# Fitting an antibody to a bacterial DUF4406 protein

This site on a bacterial DUF4406 domain-containing protein mixes acidic, basic and greasy side chains across helices and loops. A binder must cover the greasy ones without stranding charges away from water.

Target: MLYYTLATFSKTADMIIGVAGPYSADTEAQRQANLNRLNEAAAILLAKGHIPLIGINAALPVVDAAHVPDRYQAIMDISMAVIDKCEALLLIAESRGANMERDHILAKGLPVYYSIEEIPDRKI

Starting antibody Fv: VH: EVQLVESGGGLVQPGRSLRLSCAASGFTFSDGYAHWARQVPGKGLEWVSGIDGIEGIIEYADSVKGRFAMSRDNAKNSLYLEMNSLRTEDTALYYCAKEILVRRRRGSTWTYVWGQGTTVTVSS VL: DIQMTQSPSSLSASVGDRVTITCRASQSIYHTLSWYQQKPGKAPKLLINSAVILQSGVPPWFSGSGSGTDFTLTISSLQPEDFATYYCQQRDYLTWTFGQGTKVEIK

This is the structural model for those sequences.
């Protein structure tokens, strides 16, 4: 009985949650602020016992190193490939790219959360 | 029952002003996106303006930018469109629409609630 | 700017026919496409969001498919109440872009 209950607890900690929101902006300072918002939300999900993934964080170092003709398309393709592996999405704010990630997760029949408060902590 | 009801339409002369209102019932204009769209009789749908109530950002179609001012009053649960310097080409049926998050068993999805429209006729 | 090209602009069909309407985006929008139905004198009614998700209360003979740039609305067996104008729509944060519409008429 006791080990059965403990096994149930460990399964709730394995939700892989994408974190989506605005990145693009006119200034580097605003782009960095947008990344900080994503990372801060992801940090809260990590503290809740989930596994956060941010597509733009995977894309930017690659696209910055690769001299591609269509930077936006490359960023979106890489970010979407990361988001496609997620079991859920947290949308912290709408943007063109974040809405594409949201609609992708919805089209797979997977959950989208619009606030951190909607996302349960890992159960004990 | 969730409803949007537009009002304030009418017949006005070119160069005059008109204020449209959109009242919500069954939900609140709290956190989310709301829009005005219009349709010339016998023609397609045209987006007019949108508001992000959280960020306070408002966007307008090029055809109305500088002449129309959109606003929201959460206390009155209402959306407004102040239309100035009206032209004959602004003659249309005007709709308001509000994004609604619909809670599911896990996560949420989105939809839009549309009003039935209010007619604006700009004619000498 | 993303442009939405919808075709055909009109079609004639009989009750029971399979009807397909297409929408093409000028660049990839992945699954960020909606389909609306509008009958004369009525507000638009959302049929499908996220390219493929049928909305509550929409009859099961409607379906959406596609991703990227090419999308299809299918009416598998047209009913008398389905004679209407259909629009595709893309959302870019606050901006909406509608297709030109497809009028489905009685043959």
């Amino acid at each position: 009985m006791l080990y059965y209950t403990l096994a149930t607890f460990s399964k709730t900690a394995d939700m892989i949650i994408g974190v989506a929101g605005p990145y693009s902006a006119d200034t580097e300072a605003q782009r960095q602020a947008n990344l900080n918002r994503l990372n801060e939300a992801a940090a809260i999900l990590l503290a809740k016992g989930h596994i956060p993934l941010i597509g733009i964080n995977a894309a930017l170092p690659v696209v910055d190193a690769a001299h591609v003709p269509d930077r936006y398309q490359a960023i979106m393709d890489i970010s979407m490939a990361v988001i496609d592996k997620c079991e859920a999405l947290l949308l912290i704010a709408e943007s063109r790219g974040a809405n594409m990630e949201r609609d992708h997760i919805l089209a797979k029949g997977l959950p989208v959360y619009y606030s951190i408060e909607e996302i349960p902590d890992r159960k004990i | 029952e969730v409803q949007l009801v537009e009002s304030g339409g009418g017949l006005v002369q070119p160069g005059r002003s008109l204020r449209l209102s959109c009242a919500a019932s069954g939900f609140t204009f709290s956190d989310g996106y709301a829009h005005w769209a219009r349709q010339v009789p016998g023609k397609g749908l045209e987006w007019v303006s949108g508001i992000d109530g959280i960020e306070g950002i408002i966007e307008y179609a090029d055809s109305v930018k500088g002449r129309f001012a959109m606003s929201r009053d959460n206390a009155k649960n209402s959306l407004y469109l102040e239309m100035n310097s009206l032209r004959t080409e602004d003659t249309a049926l005007y709709y308001c629409a509000k994004e609604i998050l619909v809670r599911r068993r896990r996560g949420s999805t989105w939809t839009y609630v549309w009003g039935q429209g209010t007619t604006v006729t700009v004619s000498s | 700017d993303i442009q939405m090209t919808q075709s055909p602009s009109s079609l004639s069909a009989s009750v029971g026919d399979r009807v397909t309407i297409t929408c093409r985006a000028s660049q990839s929008i992945y699954h960020t496409l909606s389909w609306y139905q509008q009958k004369p004198g009525k507000a638009p009614k959302l049929l499908i969001n996220s390219a493929v998700i049928l909305q509550s209360g929409v009859p099961p003979w409607f379906s959406g498919s596609g991703s990227g740039t090419d999308f299809t609305l299918t009416i598998s067996s047209l009913q008398p109440e389905d004679f209407a104008t259909y629009y595709c729509q893309q959302r870019d944060y606050l901006t909406w872009t509608f297709g030109q519409g497809t009028k489905v008429e009685i043959k």

All structures and binding outcomes here are computed, and none has been measured. H: and L: mark the antibody's heavy and light chains, each numbered sequentially, and unprefixed residues are the target's. Each variant is built on and compared with the best design so far, and its edits are discarded unless noted.

## 1. CDR-H3

Is H:p.Glu99Leu + H:p.Ser108Tyr predicted to bind more strongly? No, far more weakly. Leucine cannot keep H:Glu99's salt bridge to Arg102, and tyrosine may crowd the spot where H:Ser108 meets Val112, Tyr114 and Glu118. No reliable pose emerges to test either explanation.

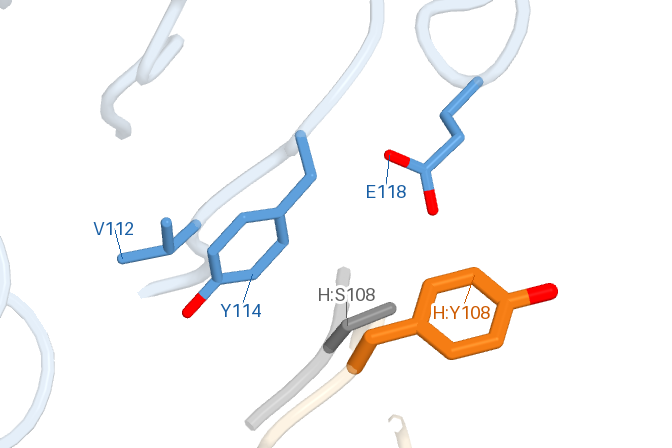
H:p.Ser108Tyr laid onto the earlier pose near Val112, Tyr114 and Glu118, with the old side chain gray, the new orange and the target blue. Dashes in these pictures mark polar contacts in a single prediction; a bond that most other predictions lack is treated as absent in the text.

## 2. CDR-H3 and CDR-L1

What is the predicted verdict on H:p.Glu99Val + L:p.Ile29Asn: tighter, looser or the same? Much looser. The pose is again uncertain. Arg102 is denied its acidic partner, while polar asparagine plausibly suits Met100 less than L:Ile29 does.

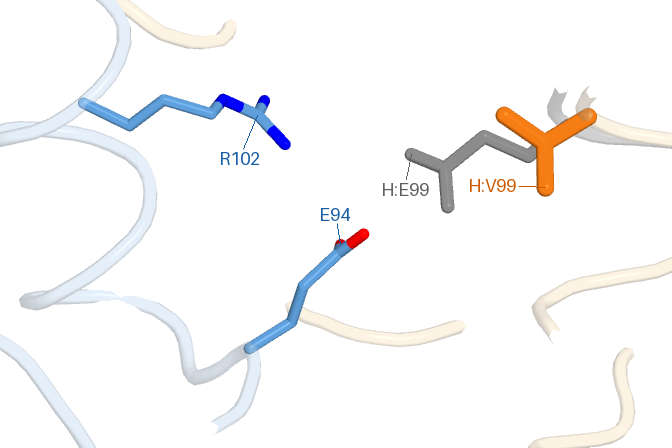
H:p.Glu99Val laid onto the earlier pose near Glu94 and Arg102.

## 3. CDR-H3 and CDR-L3

Which way does H:p.Gly107Asn + L:p.Arg91Phe shift predicted affinity? Sharply downward. No dependable pose is found. H:Gly107 skims Pro111, Val112 and Tyr113, where a side chain may not fit, and phenylalanine cannot replace L:Arg91's salt bridge to Glu94.

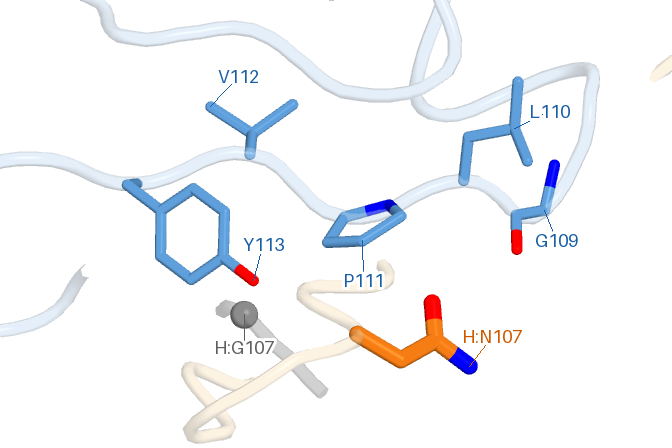
H:p.Gly107Asn beside Pro111, Val112 and Tyr113.

## 4. CDR-H2 and CDR-H3

Is H:p.Glu55Gln + H:p.Thr109Asp predicted to bind more strongly? Yes, far more strongly, and both edits carry forward. H:Gln55 gives up a salt bridge to Arg37 and grazes Pro22 and Glu94, where neutrality may avoid repulsion. H:Asp109, like the threonine, only brushes Leu106. Elsewhere, salt bridges form from H:Arg103 to Glu118 and from L:Asp92 to Arg96. Neither edit can be credited alone.

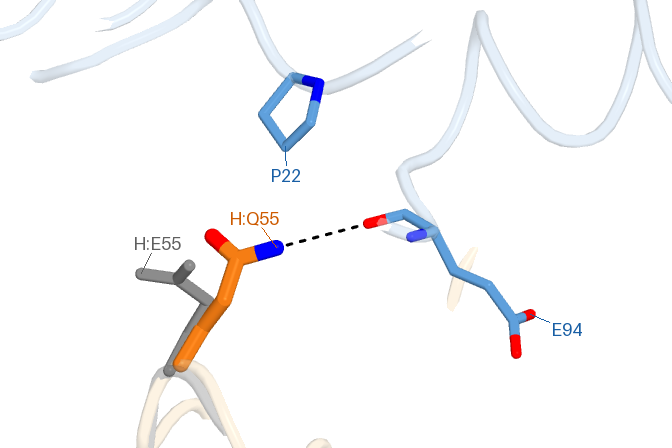
H:p.Glu55Gln near Pro22 and Glu94, with the old binder laid onto the new pose.

## 5. CDR-H1 and CDR-H3

Does H:p.Gly32Arg + H:p.Trp110Tyr make modelled binding tighter, looser or the same? Tighter, and both edits are kept. H:Arg32 reaches Tyr114, whereas glycine made no lasting contact. H:Tyr110 preserves tryptophan's hydrogen bond to Asp103, adds one to Arg102 and rests against Leu106, so its ring and hydroxyl seem to suit this mixed patch. The gain comes despite H:Glu99 losing its salt bridge.

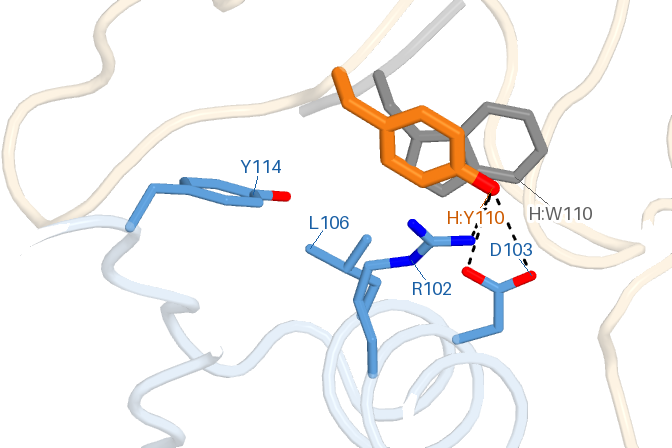
H:p.Trp110Tyr among Arg102, Asp103, Leu106 and Tyr114.

## 6. CDR-H1 and CDR-L3

Where does H:p.Tyr33Lys + L:p.Tyr93Thr move expected affinity? Steeply downward. Both tyrosines lie against Glu94, with H:Tyr33 bonding to its backbone and L:Tyr93 also covering Ser95. Removing both rings may leave this loop unsupported, though the variant has no trustworthy pose.

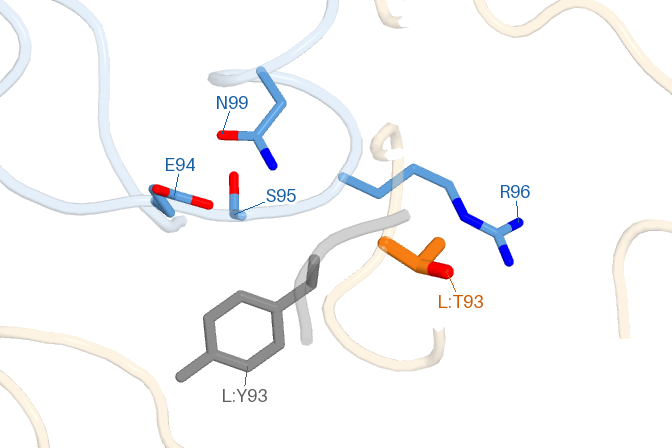
L:p.Tyr93Thr laid onto the earlier pose near Glu94, Ser95 and Arg96.

## 7. CDR-H1 and CDR-L1

Is H:p.Tyr33His + L:p.His31Ser predicted to bind more strongly? No, it appears comparable. H:His33 still packs and hydrogen-bonds at Glu94, while the smaller L:Ser31 keeps Asp103 but loses His104 and Ala107. Salt bridges from H:Arg32 to Glu94 and H:Glu99 to Arg102 may compensate.

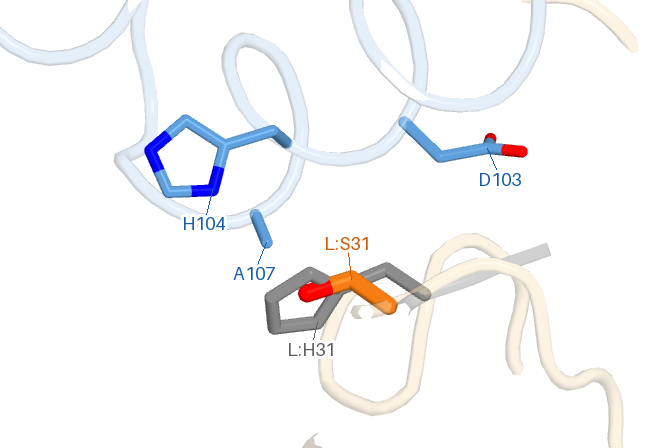
L:p.His31Ser facing Asp103, His104 and Ala107.

## 8. CDR-L1 and CDR-L3

What is the computed verdict on L:p.Tyr30Trp + L:p.Tyr93Lys? Much looser. L:Trp30 retains Met80 and Met100 but loses Met76 and the hydrogen bonds to Gln73 and Asp77. L:Lys93 holds Ser95 but leaves Glu94, despite their opposite charges. Either the bulkier ring or the missing one could be responsible.

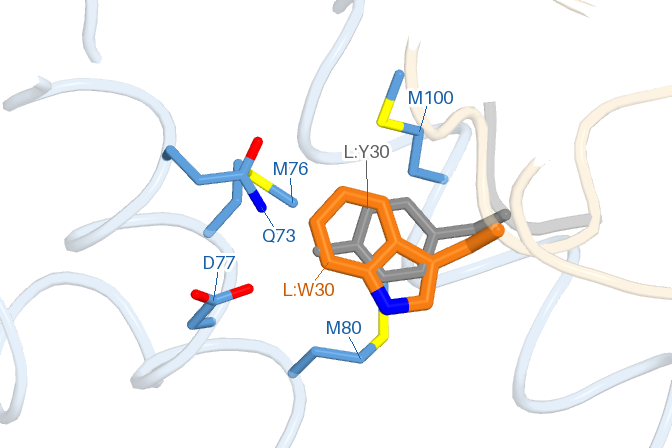
L:p.Tyr30Trp among Gln73, Met76, Asp77, Met80 and Met100.

## 9. CDR-H3 and CDR-L3

Which way does H:p.Ser108Asp + L:p.Arg91Phe shift predicted affinity? Downward. H:Asp108 keeps the backbone hydrogen bond to Val112 but brings negative charge near Glu118. L:Phe91 puts a nonpolar ring against charged Asp103, where arginine had only grazed Asn99. Both look like chemical mismatches.

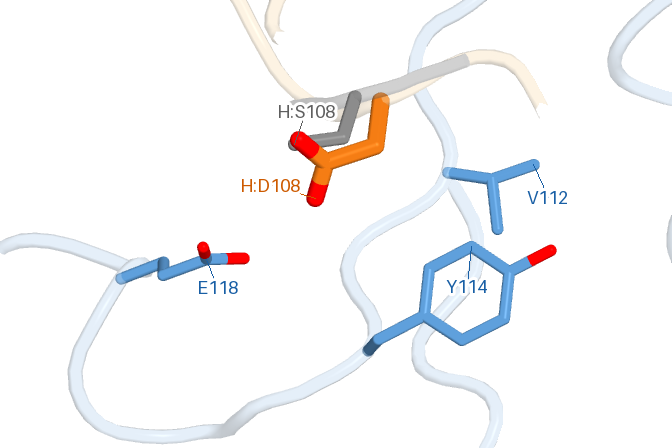
H:p.Ser108Asp beside Val112, Tyr114 and Glu118.

## 10. CDR-L1 and CDR-L3

Is L:p.Leu33Phe + L:p.Asp92Ser predicted to bind more strongly? No, about equally. Either side chain at L:33 scarcely reaches Asp103. L:Ser92 forfeits the salt bridge to Arg96, which L:Tyr93 now leans on, so that bridge seems dispensable.

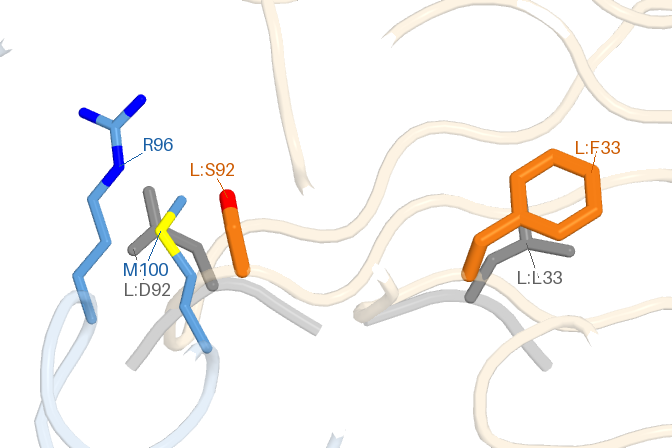
L:p.Asp92Ser and L:p.Leu33Phe, shown with Arg96 and Met100.

## 11. CDR-L1 and CDR-L3

Does L:p.Tyr30His + L:p.Arg91Lys make modelled binding tighter, looser or the same? About the same. L:Lys91 keeps the positive charge and faint contact with Asn99. L:His30 sheds the same contacts that tryptophan did, suggesting that their loss does not explain variant 8.

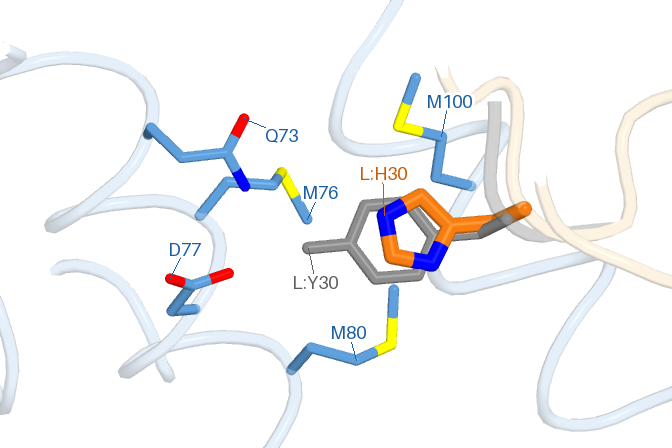
L:p.Tyr30His among Gln73, Met76, Asp77, Met80 and Met100.

## 12. CDR-H3 and CDR-L2

Where does H:p.Tyr112Lys + L:p.Ser50Asn move expected affinity? Downward. H:Lys112 loses a marginal contact with Glu94, while L:Asn50 keeps the hydrogen bond to Asp103 and also reaches Leu106 and Ala107. Its amide may suit those nonpolar neighbors poorly, but the contacts give no clear cause.

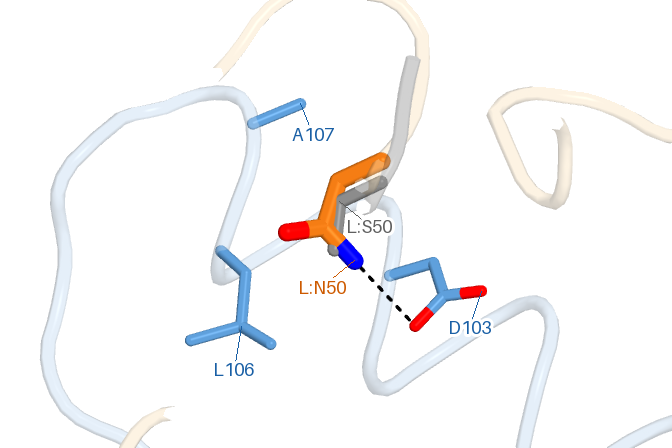
L:p.Ser50Asn beside Asp103, Leu106 and Ala107.

## 13. CDR-H3

Is H:p.Arg104Asp + H:p.Tyr112Phe predicted to bind more strongly? No, far more weakly. H:104 has no steady target contact before or after, and H:Phe112 loses only a light touch on Glu94. Yet H:Arg106 leaves Pro111, and H:Ser108 loses its backbone bond to Val112. The charge reversal or missing hydroxyl may reshape the loop.

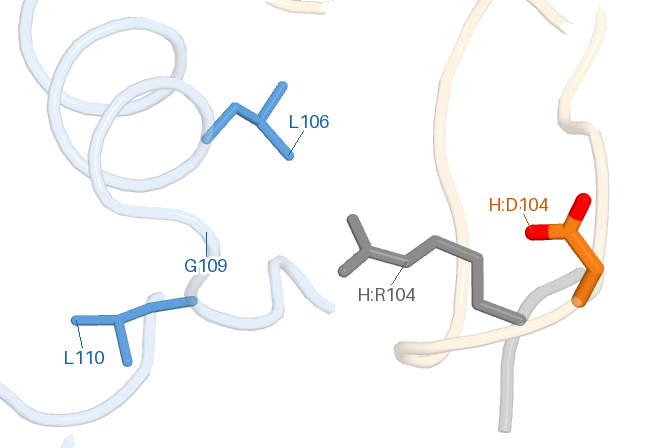
H:p.Arg104Asp with Leu106, Gly109 and Leu110.

## 14. CDR-L2 and CDR-L3

What is the computed verdict on L:p.Ile53Tyr + L:p.Asp92Glu? Much the same. L:Tyr53 trades packing against Leu106 and Ala107 for a glancing contact with Leu106. The longer L:Glu92 retains the Arg96 salt bridge, and its backbone hydrogen-bonds to Asn99. Both positions seem tolerant.

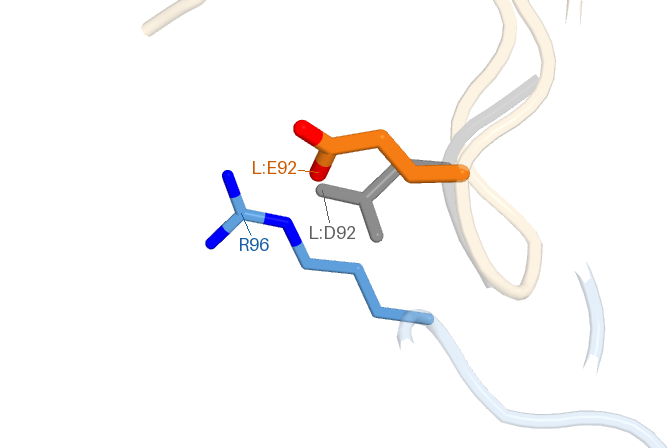
L:p.Asp92Glu beside Arg96.

## 15. CDR-H3 and CDR-L1

Which way does H:p.Leu101Ile + L:p.Tyr30Ala shift predicted affinity? Neither way appreciably. H:Ile101 preserves greasy packing on Tyr114, which H:Tyr110 now joins. L:Ala30 keeps only Met100, so the tyrosine's broad contacts apparently contribute less than they suggest.

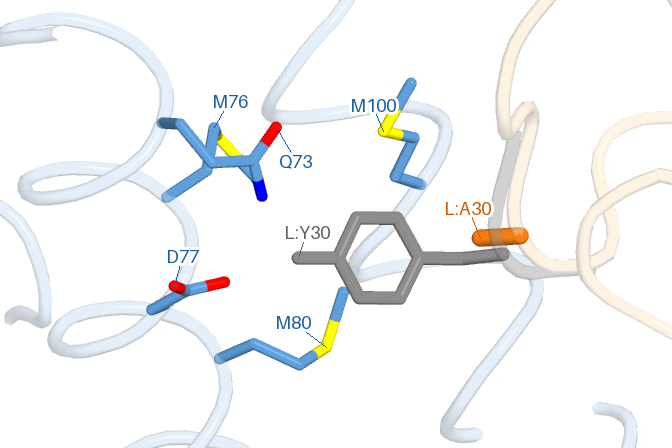
L:p.Tyr30Ala with Gln73, Met76, Asp77, Met80 and Met100.

## 16. CDR-H1 and CDR-L2

Is H:p.Tyr33Thr + L:p.Ile53Val predicted to bind more strongly? Yes, and both edits are retained. H:Thr33 gives up the backbone bond and most contact with Glu94, while L:Val53 keeps Leu106 but releases Ala107. H:Arg32 pairs with Glu94, H:Glu99 pairs with Arg102, and L:His31 hydrogen-bonds to His104. Smaller side chains may let the interface settle, but these same bonds appear in much weaker variant 8, so they cannot alone explain the gain.

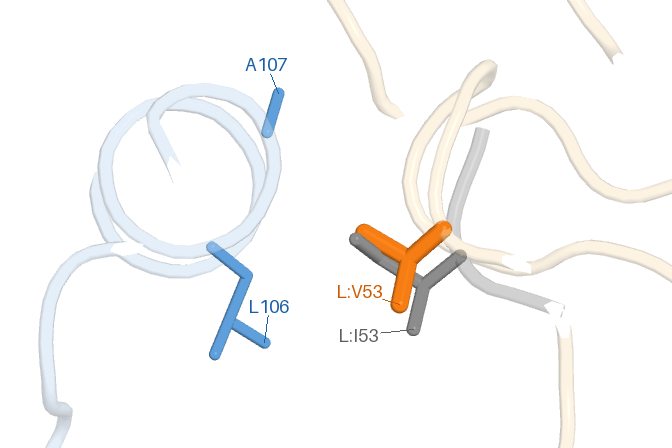
L:p.Ile53Val beside Leu106 and Ala107.

## 17. CDR-H2 and CDR-L3

Does H:p.Gln55Ala + L:p.Tyr93Thr make modelled binding tighter, looser or the same? Much looser. Alanine removes the hydrogen bond H:Gln55 now makes to Glu94's backbone. L:Thr93 bonds to Arg96's backbone but abandons Glu94, which also loses its salt bridge with H:Arg32. Releasing Glu94 from several sides plausibly explains the drop.

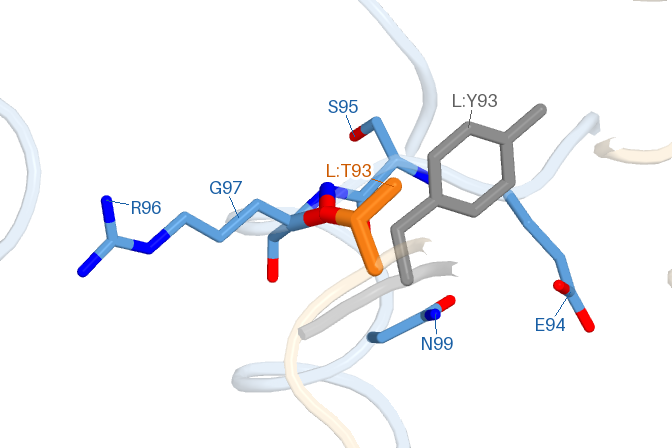
L:p.Tyr93Thr near Glu94, Ser95, Arg96 and Asn99.

## What the target wants

Variant 16 is the best overall and is predicted to bind far more strongly than the start. It carries H:p.Gly32Arg + H:p.Tyr33Thr + H:p.Glu55Gln + H:p.Thr109Asp + H:p.Trp110Tyr + L:p.Ile53Val.

Final antibody Fv: VH: EVQLVESGGGLVQPGRSLRLSCAASGFTFSDRTAHWARQVPGKGLEWVSGIDGIQGIIEYADSVKGRFAMSRDNAKNSLYLEMNSLRTEDTALYYCAKEILVRRRRGSDYTYVWGQGTTVTVSS VL: DIQMTQSPSSLSASVGDRVTITCRASQSIYHTLSWYQQKPGKAPKLLINSAVVLQSGVPPWFSGSGSGTDFTLTISSLQPEDFATYYCQQRDYLTWTFGQGTKVEIK

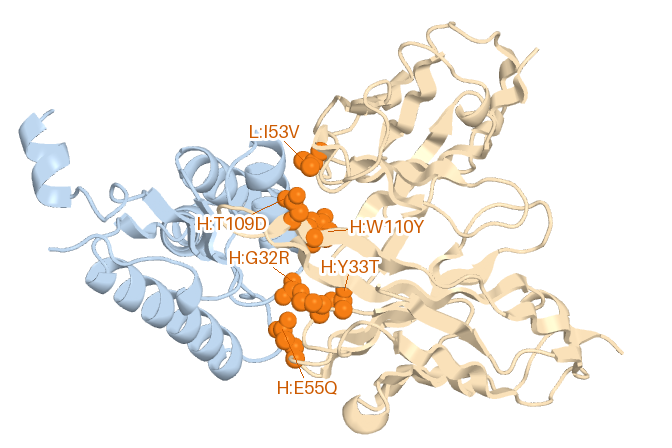
The final complex, with the target pale blue, the binder pale orange and side chains that differ from the start as orange spheres.

Because the edits come in pairs, each position's preference is an inference. The predictions favor surrounding Glu94 with arginine at H:32, a neutral amide at H:55 and tyrosine at L:93. Along the helix bearing Arg102, Asp103 and Leu106, they favor an acid at H:99, tyrosine at H:110, small polar serine at L:50 and compact valine at L:53. Near Val112 and Tyr114, they favor neutral serine at H:108 and an aliphatic side chain at H:101, with H:Arg103 answering Glu118.

L:30 and L:92 appear more forgiving. The predictions argue against replacing L:Tyr93, placing greasy side chains at H:99 or phenylalanine at L:91, adding bulk or negative charge at H:108, and disturbing CDR-H3 positions such as H:104, H:107 and H:112, even though they make little or no target contact.